The starting design is a 114-residue nanobody that lies across the strands and neighbouring loops of its target, a DUF2690 domain-containing protein. Nothing here is measured: every structure and outcome is a computed prediction.

Target: MRPLTRKIVTLGGAAALTATGILGVASPASAATSCYAAGCNGKDPGTTVCQNDARTVATGWTGVELRYSPTCRAVWARKTNQSNGSTVNVHNTDGDYAWTSVPAWSKGWTTMVNDAGITAQAMETMDGGGVATTDWY

Starting nanobody: QVQLQESGGGLVQAGGSLRLSCAASGSTSRILYMGWYRQAPGKQREFVAISFIRGIEYAGSVKGRFTISRDNAKNTVYLQMNSLEPEDTAVYYCNVNVNHRQYWGQGTQVTVSA

Predicted structure:
Amino acid sequence: MRPLTRKIVTLGGAAALTATGILGVASPASAATSCYAAGCNGKDPGTTVCQNDARTVATGWTGVELRYSPTCRAVWARKTNQSNGSTVNVHNTDGDYAWTSVPAWSKGWTTMVNDAGITAQAMETMDGGGVATTDWY
Amino acid sequence: QVQLQESGGGLVQAGGSLRLSCAASGSTSRILYMGWYRQAPGKQREFVAISFIRGIEYAGSVKGRFTISRDNAKNTVYLQMNSLEPEDTAVYYCNVNVNHRQYWGQGTQVTVSA
């Protein structure tokens, strides 16, 4: 079997351009950080591409969310609080974890832990009492 | 099936110490975490301390006074409670997750008198 070999040639400025002005070298646009699986451990999803395809895959009774990125195969805990603050965490079956406080009237999230080939759960403890876990994903 | 046996509760004067134990037995492969929660009358159950595979976290109200530890050979979690205050009075519950299933102990009463 011989797969068709396709070269994708992207040549910056290689195409013949009829320019009638000053040709500048454009700096590459900054891209969000990418990571995969355990390479995401401890990274802020808000500064990675992982946030772009994230979805909530489980929710605890307190409203704590387990967020999952299919591209990154990583998860984090997220919560939007009303009058009470809380602490949230995410942990997986390999023992990786991330933990953060979320003040009252605030939205907060943990850093990520790996979810590739393993499962993870989010947990929340409310400042006024109350403990929730999500299903494992 | 997993059975949890808690011990170590009791009555203590303020400033005193107690050590709680919770031994897990039965089908205890793959313990994912072990922890302690407490519930005072008329209040919701609140977090005290938890031991994940690679980390330990405490409630802010007990940090510096309580220490969680594990003996993995005995599948036992401990809570060393120092500098006890009347506000620590509660039923303390062991919580263990084995292979995605949660188990709760029956609770042990801790009473701290002024």

Numbering runs sequentially along each chain, not by an antibody scheme. The nanobody's CDR2 loop covers the target from His91 to Trp99, while CDR1 and CDR3 both reach target Trp136. The framework joins in too, resting on target Thr125 and Val131. Each round makes substitutions in the parent sequence, meaning the best nanobody so far.

## Round 1: Glu57Asp

Binder Glu57 hydrogen-bonds to target Tyr97 and lies against it and Trp99. Does shortening it to aspartate raise predicted binding?

Prediction: It doesn't; it lowers it sharply. No reliable bound arrangement emerges, perhaps because the negative charge is badly placed when held closer to the backbone.

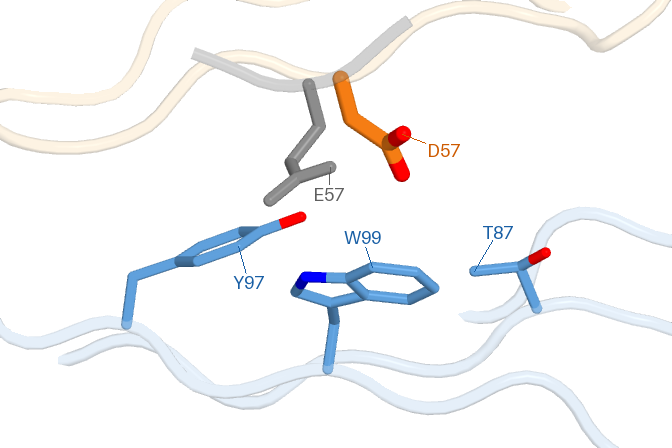
Glu57Asp near target Tyr97 and Trp99, with the old side chain gray, the new one orange and target residues blue. The close-ups each come from a single predicted structure, whose polar contacts are dashed; the discussion ignores those that don't recur across predictions.

## Round 2: Phe52Arg/Ile56Ala/Asn97Asp/Gln102Asn

Binder Phe52 rests on target His91 and Tyr97, and binder Gln102 hydrogen-bonds to target Thr133. The other two only graze the surface. What would you expect these substitutions to do to binding?

Prediction: Probably weaken it greatly. The nanobody has no convincing placement. Putting a charge where a ring meets other rings is a plausible cause, though any of the four could contribute.

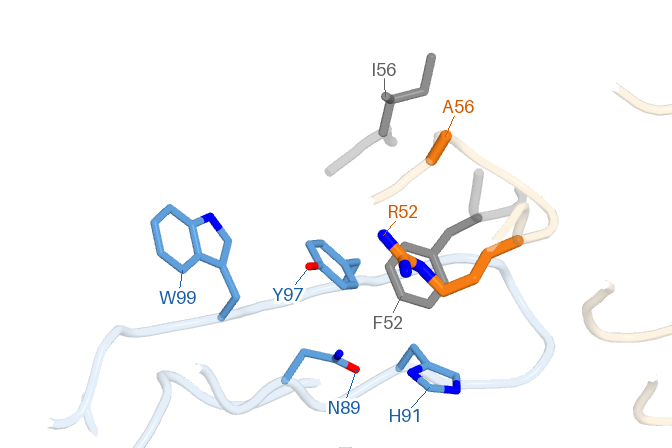
Phe52Arg and Ile56Ala near target His91, Tyr97 and Trp99.

## Round 3: Ile53Phe/Glu57Arg

Binder Ile53 sits on target Gly95, and binder Glu57 on target Tyr97 and Trp99. Would enlarging one and reversing the other's charge compromise the modelled hold?

Prediction: Yes, severely. The binding geometry becomes uncertain, and the effects of bulk and charge cannot be separated.

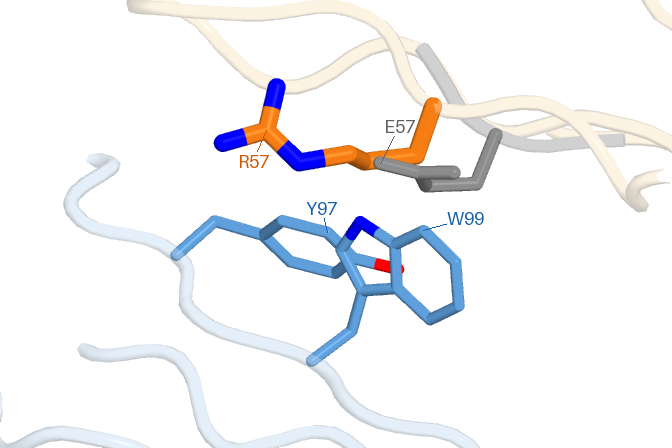
Glu57Arg beside target Tyr97 and Trp99.

## Round 4: Thr28Val/Arg30Ile/Arg54Lys/Gln102Asp

In the binder, Thr28 has no lasting contact, Arg30 brushes target Thr93, Arg54 forms a salt bridge with target Asp96, and Gln102 hydrogen-bonds to target Thr133. With only these differences, would predicted binding remain the same?

Prediction: No, it would increase, and this becomes the parent sequence. Lys54 keeps the positive charge and the salt bridge. Asp102 loses its bond, while binder Glu57 gains one to target Asn89. No single substitution can take the credit from this comparison.

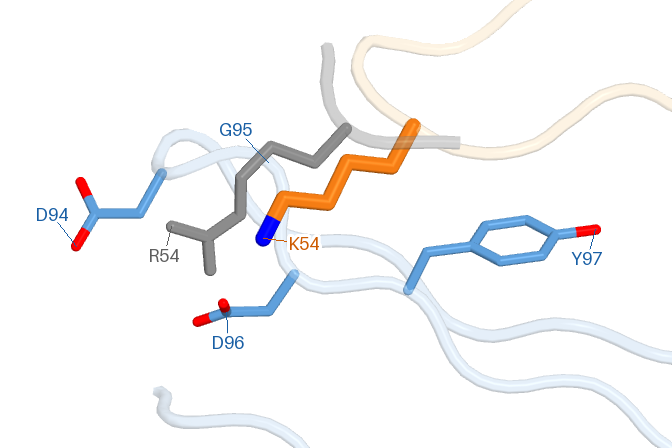
Arg54Lys beside target Gly95 and Asp96.

## Round 5: Leu32Ile/Ile56Thr/Glu57Leu/His100Phe

Binder Leu32 and His100 both lean on target Trp136, and the histidine hydrogen-bonds to target Thr119. Binder Ile56 skims target Tyr97, while binder Glu57 bonds to target Asn89 and Tyr97. Does this set raise predicted binding?

Prediction: It doesn't; it lowers it steeply. Thr56 gains a backbone hydrogen bond to target Tyr97, but Leu57 and Phe100 offer only nonpolar contact. Losing their hydrogen bonds may be part of the cost.

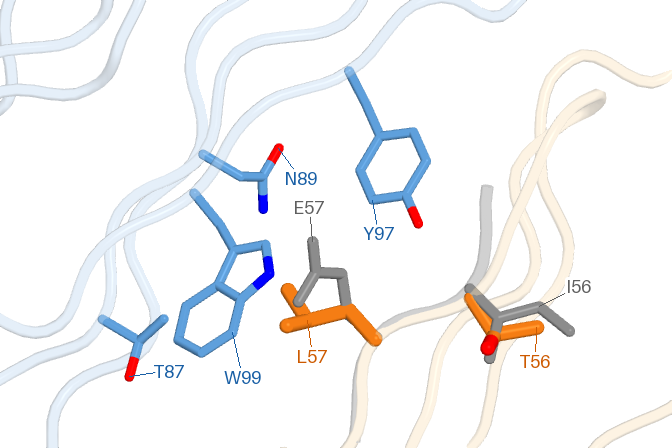
Glu57Leu and Ile56Thr near target Asn89, Tyr97 and Trp99, with the old binder overlaid on the new pose.

## Round 6: Leu32Ile/Gly55Ile

Binder Leu32 spans target Thr93 and Trp136, and binder Gly55 hardly reaches target Tyr97. What, if anything, would you expect two isoleucines to do to binding?

Prediction: Probably weaken it a great deal. Ile55 meets target Tyr97, but Ile32 lets go of target Thr93, and binder Phe47 and Phe52 lose contacts. Branching next to the backbone may be awkward at either site.

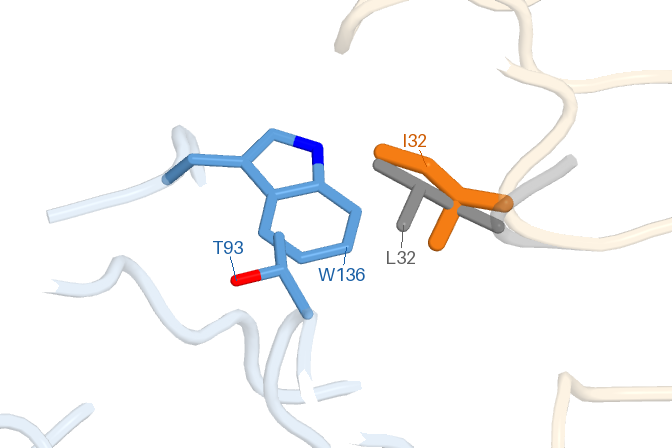
Leu32Ile beside target Thr93 and Trp136.

## Round 7: Tyr33Met

In the parent sequence, Tyr33 lies against target Trp136. Would methionine likely compromise the hold?

Prediction: Yes, badly. Met33 still reaches that tryptophan, but binder Phe47 comes away from target Thr125. A rigid ring may brace the interface in a way that a flexible chain cannot.

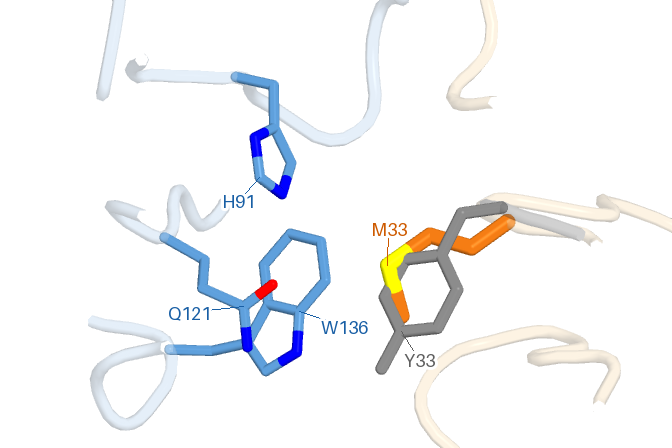
Tyr33Met among target His91, Gln121 and Trp136.

## Round 8: Phe52Trp

Binder Phe52 nestles among target Asn89, His91, Tyr97 and Met123. If tryptophan here were the only difference, would predicted binding remain the same?

Prediction: No, it would fall sharply. No dependable complex forms in the model, suggesting that the double ring is too big for this space.

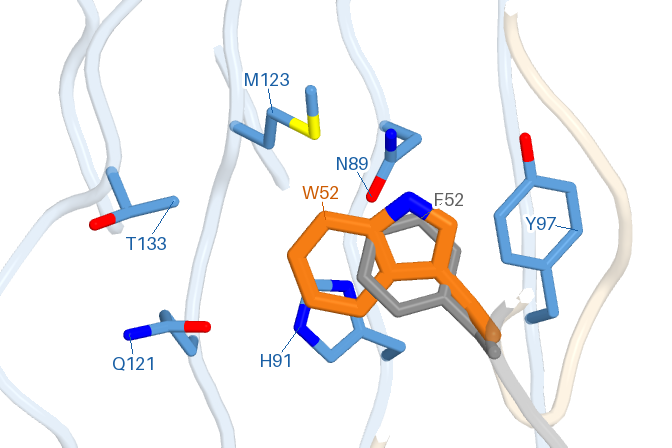
Phe52Trp overlaid on the earlier pose, among target Asn89, His91, Tyr97 and Met123.

## Round 9: Leu32Thr/Tyr33Arg/Lys54Gly/Glu57Asp

Binder Leu32 and Tyr33 touch target Trp136, binder Lys54 pairs with target Asp96, and binder Glu57 bonds to target Asn89 and Tyr97. Does replacing all four raise predicted binding?

Prediction: It doesn't; it lowers it drastically, leaving the placement unresolved. Glycine cannot form the salt bridge and CDR1 gives up hydrophobic surface. Both may compound the harm already seen with Asp57.

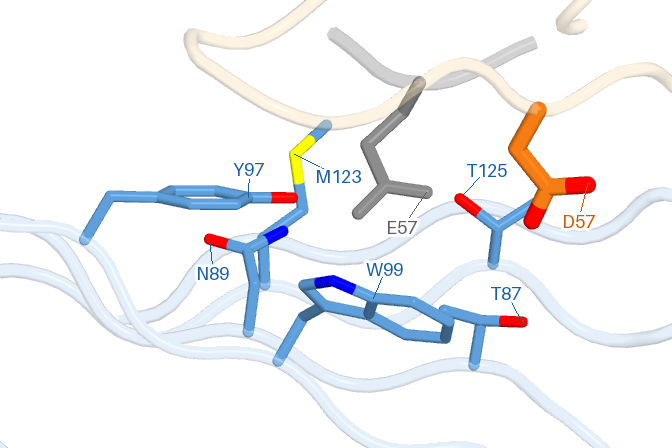
Glu57Asp near target Asn89, Tyr97 and Trp99.

## Round 10: Phe52Val

The ring of binder Phe52 touches target Asn89, His91, Tyr97 and Met123. What would you expect the smaller valine to do to binding?

Prediction: Probably weaken it. Val52 keeps target His91 and Tyr97 but falls short of the other two. Taken with the tryptophan result, this suggests a space about the size of phenylalanine.

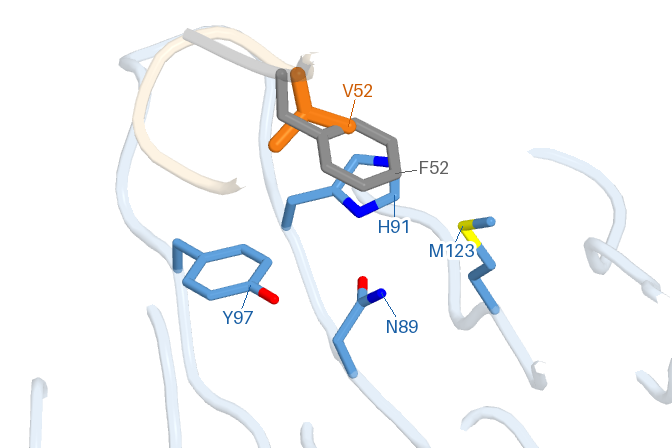
Phe52Val among target Asn89, His91, Tyr97 and Met123.

## Round 11: His100Phe

Binder His100 hydrogen-bonds to target Thr119 and rests on target Trp136. Would phenylalanine alone likely compromise the hold?

Prediction: Yes, and by a wide margin. Phe100 contacts target Thr93 and Trp136, but its all-carbon ring cannot make the hydrogen bond. This site appears to need a ring with a polar edge.

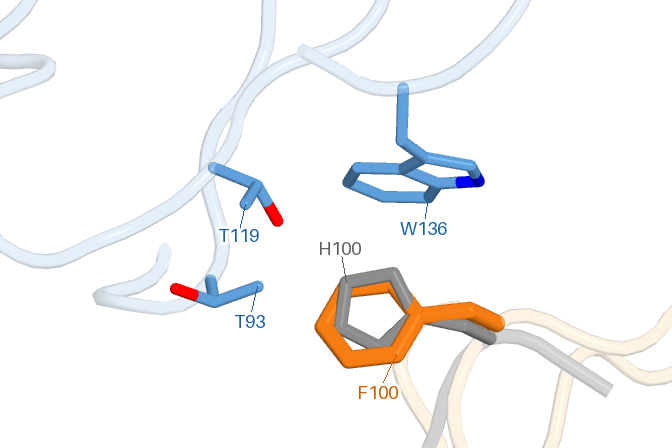
His100Phe near target Thr93, Thr119 and Trp136.

## Round 12: Glu57Asn

Binder Glu57 hydrogen-bonds to target Asn89 and Tyr97. If asparagine were the only change, would predicted binding stay the same?

Prediction: No, it would increase, and Asn57 enters the parent sequence. It bonds to target Thr125 instead, while binder Glu46 gains contact with target Gly128 and Gly129. Asparagine is about the size of aspartate, so being neutral and able to donate a hydrogen bond may explain their different outcomes, though the parent sequences also differ.

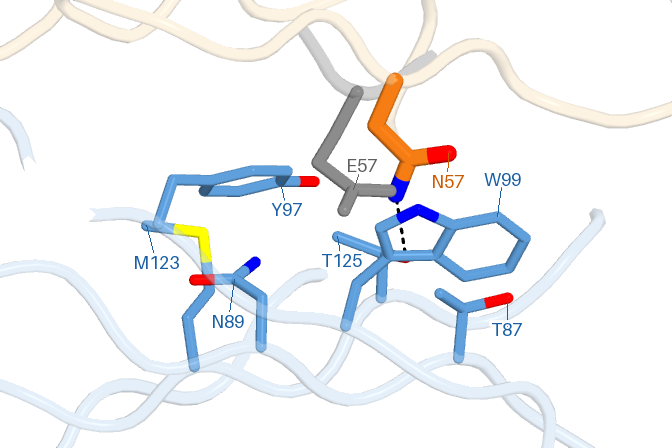
Glu57Asn near target Asn89, Tyr97 and Thr125.

## Round 13: Ile30Arg

Binder Ile30 makes only glancing contact with target Thr93. Does restoring the original arginine raise predicted binding?

Prediction: It doesn't; it lowers it. Arg30 gains a hydrogen bond to that threonine, but binder Tyr33, Glu46 and Phe47 all lose contacts. The new bond may come at the price of poorer seating elsewhere.

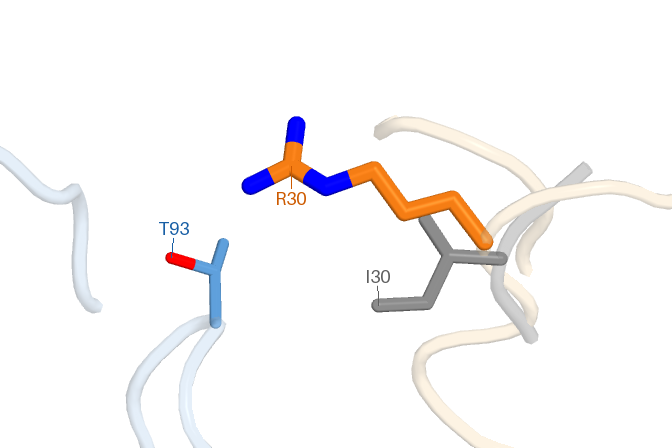
Ile30Arg beside target Thr93.

## Round 14: Leu32Trp/Tyr33Trp/Ile50Met/Gly55Phe

Binder Leu32 touches target Thr93 and Trp136, binder Tyr33 and Ile50 share target Met123, and binder Gly55 grazes target Tyr97. What would you expect the added bulk to do to binding?

Prediction: Probably weaken it greatly. The new rings find partners, including target His91, Gln121 and Trp99, but the nanobody shifts and its framework loses contacts with target Gly128, Gly129 and Val131. The bulk may lever it out of place.

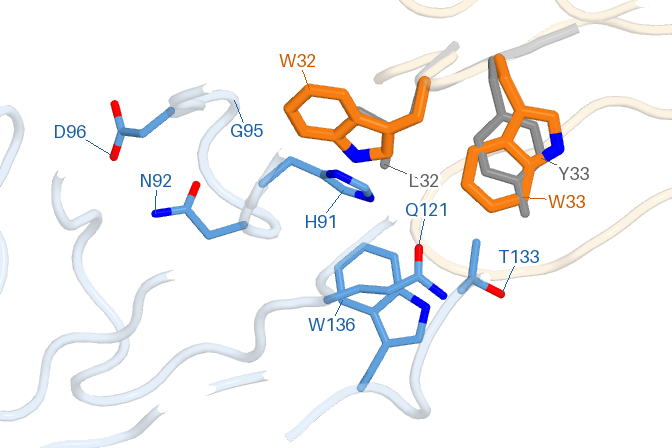
Leu32Trp and Tyr33Trp near target His91, Gln121 and Trp136, with the old binder overlaid on the new pose.

## Round 15: Tyr33Leu

Binder Tyr33 now rests on target Met123. Would leucine likely compromise the hold?

Prediction: Yes, severely, with no trustworthy bound structure. As with methionine, being hydrophobic seems insufficient without tyrosine's ring or hydroxyl.

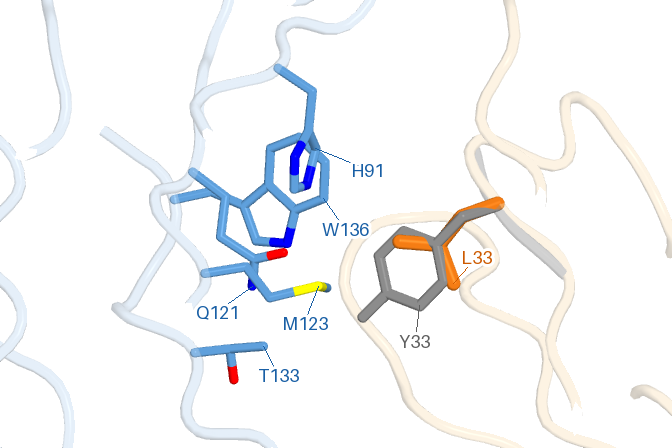
Tyr33Leu overlaid on the earlier pose, near target His91, Met123 and Trp136.

## Round 16: Ile56Thr/Asn57Glu

Binder Ile56 brushes target Tyr97, and binder Asn57 hydrogen-bonds to target Thr125. With just these two differences, would predicted binding remain the same?

Prediction: No, it would increase, and both are carried forward. Glu57 again bonds to target Tyr97 and lies against it. This design differs from the round 4 design only by Thr56, which points to threonine as the source of the gain. Its contact remains marginal, so the contacts do not explain why.

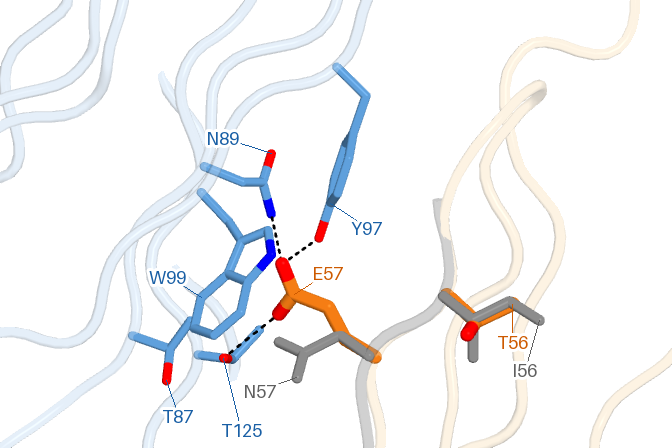
Asn57Glu and Ile56Thr near target Tyr97, Trp99 and Thr125.

## Round 17: Leu32Tyr/Thr56Ser

Binder Leu32 sits against target Thr93 and Trp136, while binder Thr56 skims target Tyr97. Does this pair raise predicted binding?

Prediction: It doesn't; binding is roughly flat, and the parent sequence stays. Both new residues keep the old contacts, suggesting some freedom at these positions, at least in combination.

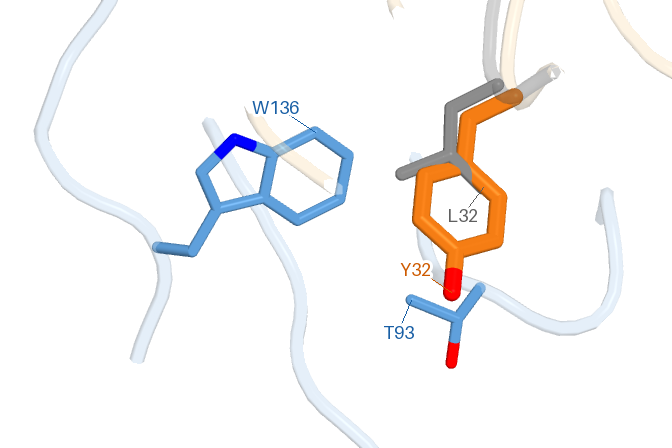
Leu32Tyr beside target Thr93 and Trp136.

## What this target wants

The best design comes from round 16 and carries Thr28Val/Arg30Ile/Arg54Lys/Ile56Thr/Gln102Asp. It is predicted to bind far better than the start, with a confidently modelled interface.

Final nanobody: QVQLQESGGGLVQAGGSLRLSCAASGSVSIILYMGWYRQAPGKQREFVAISFIKGTEYAGSVKGRFTISRDNAKNTVYLQMNSLEPEDTAVYYCNVNVNHRDYWGQGTQVTVSA

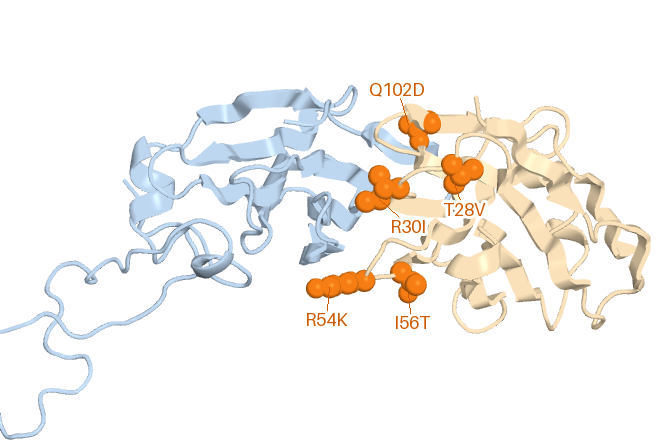
The final complex, with the target pale blue, the binder pale orange and side chains that differ from the start as orange spheres.

The predictions favor keeping the binder's central rings: Phe52 against target His91 and Tyr97, Tyr33 against target His91 and Met123, and His100 on target Trp136 with a hydrogen bond to target Thr119. Binder position 32 does best with a side chain, such as leucine, that reaches both target Thr93 and Trp136. The binder's Tyr37, Phe47, Ile50 and Ile53 supply the surrounding packing, though none is tested alone.

Among the binder's polar positions, the predictions favor a positive charge at 54 facing target Asp96, and glutamate or asparagine at 57 to make a hydrogen bond. At the rim, they prefer isoleucine to arginine at 30, and a small hydroxyl-bearing residue at 56 alongside Glu57.

They weigh against aspartate at 57, resizing Phe52, aliphatic replacements for Tyr33, a nonpolar ring at 100, and added bulk that gains loop contacts while unseating the framework.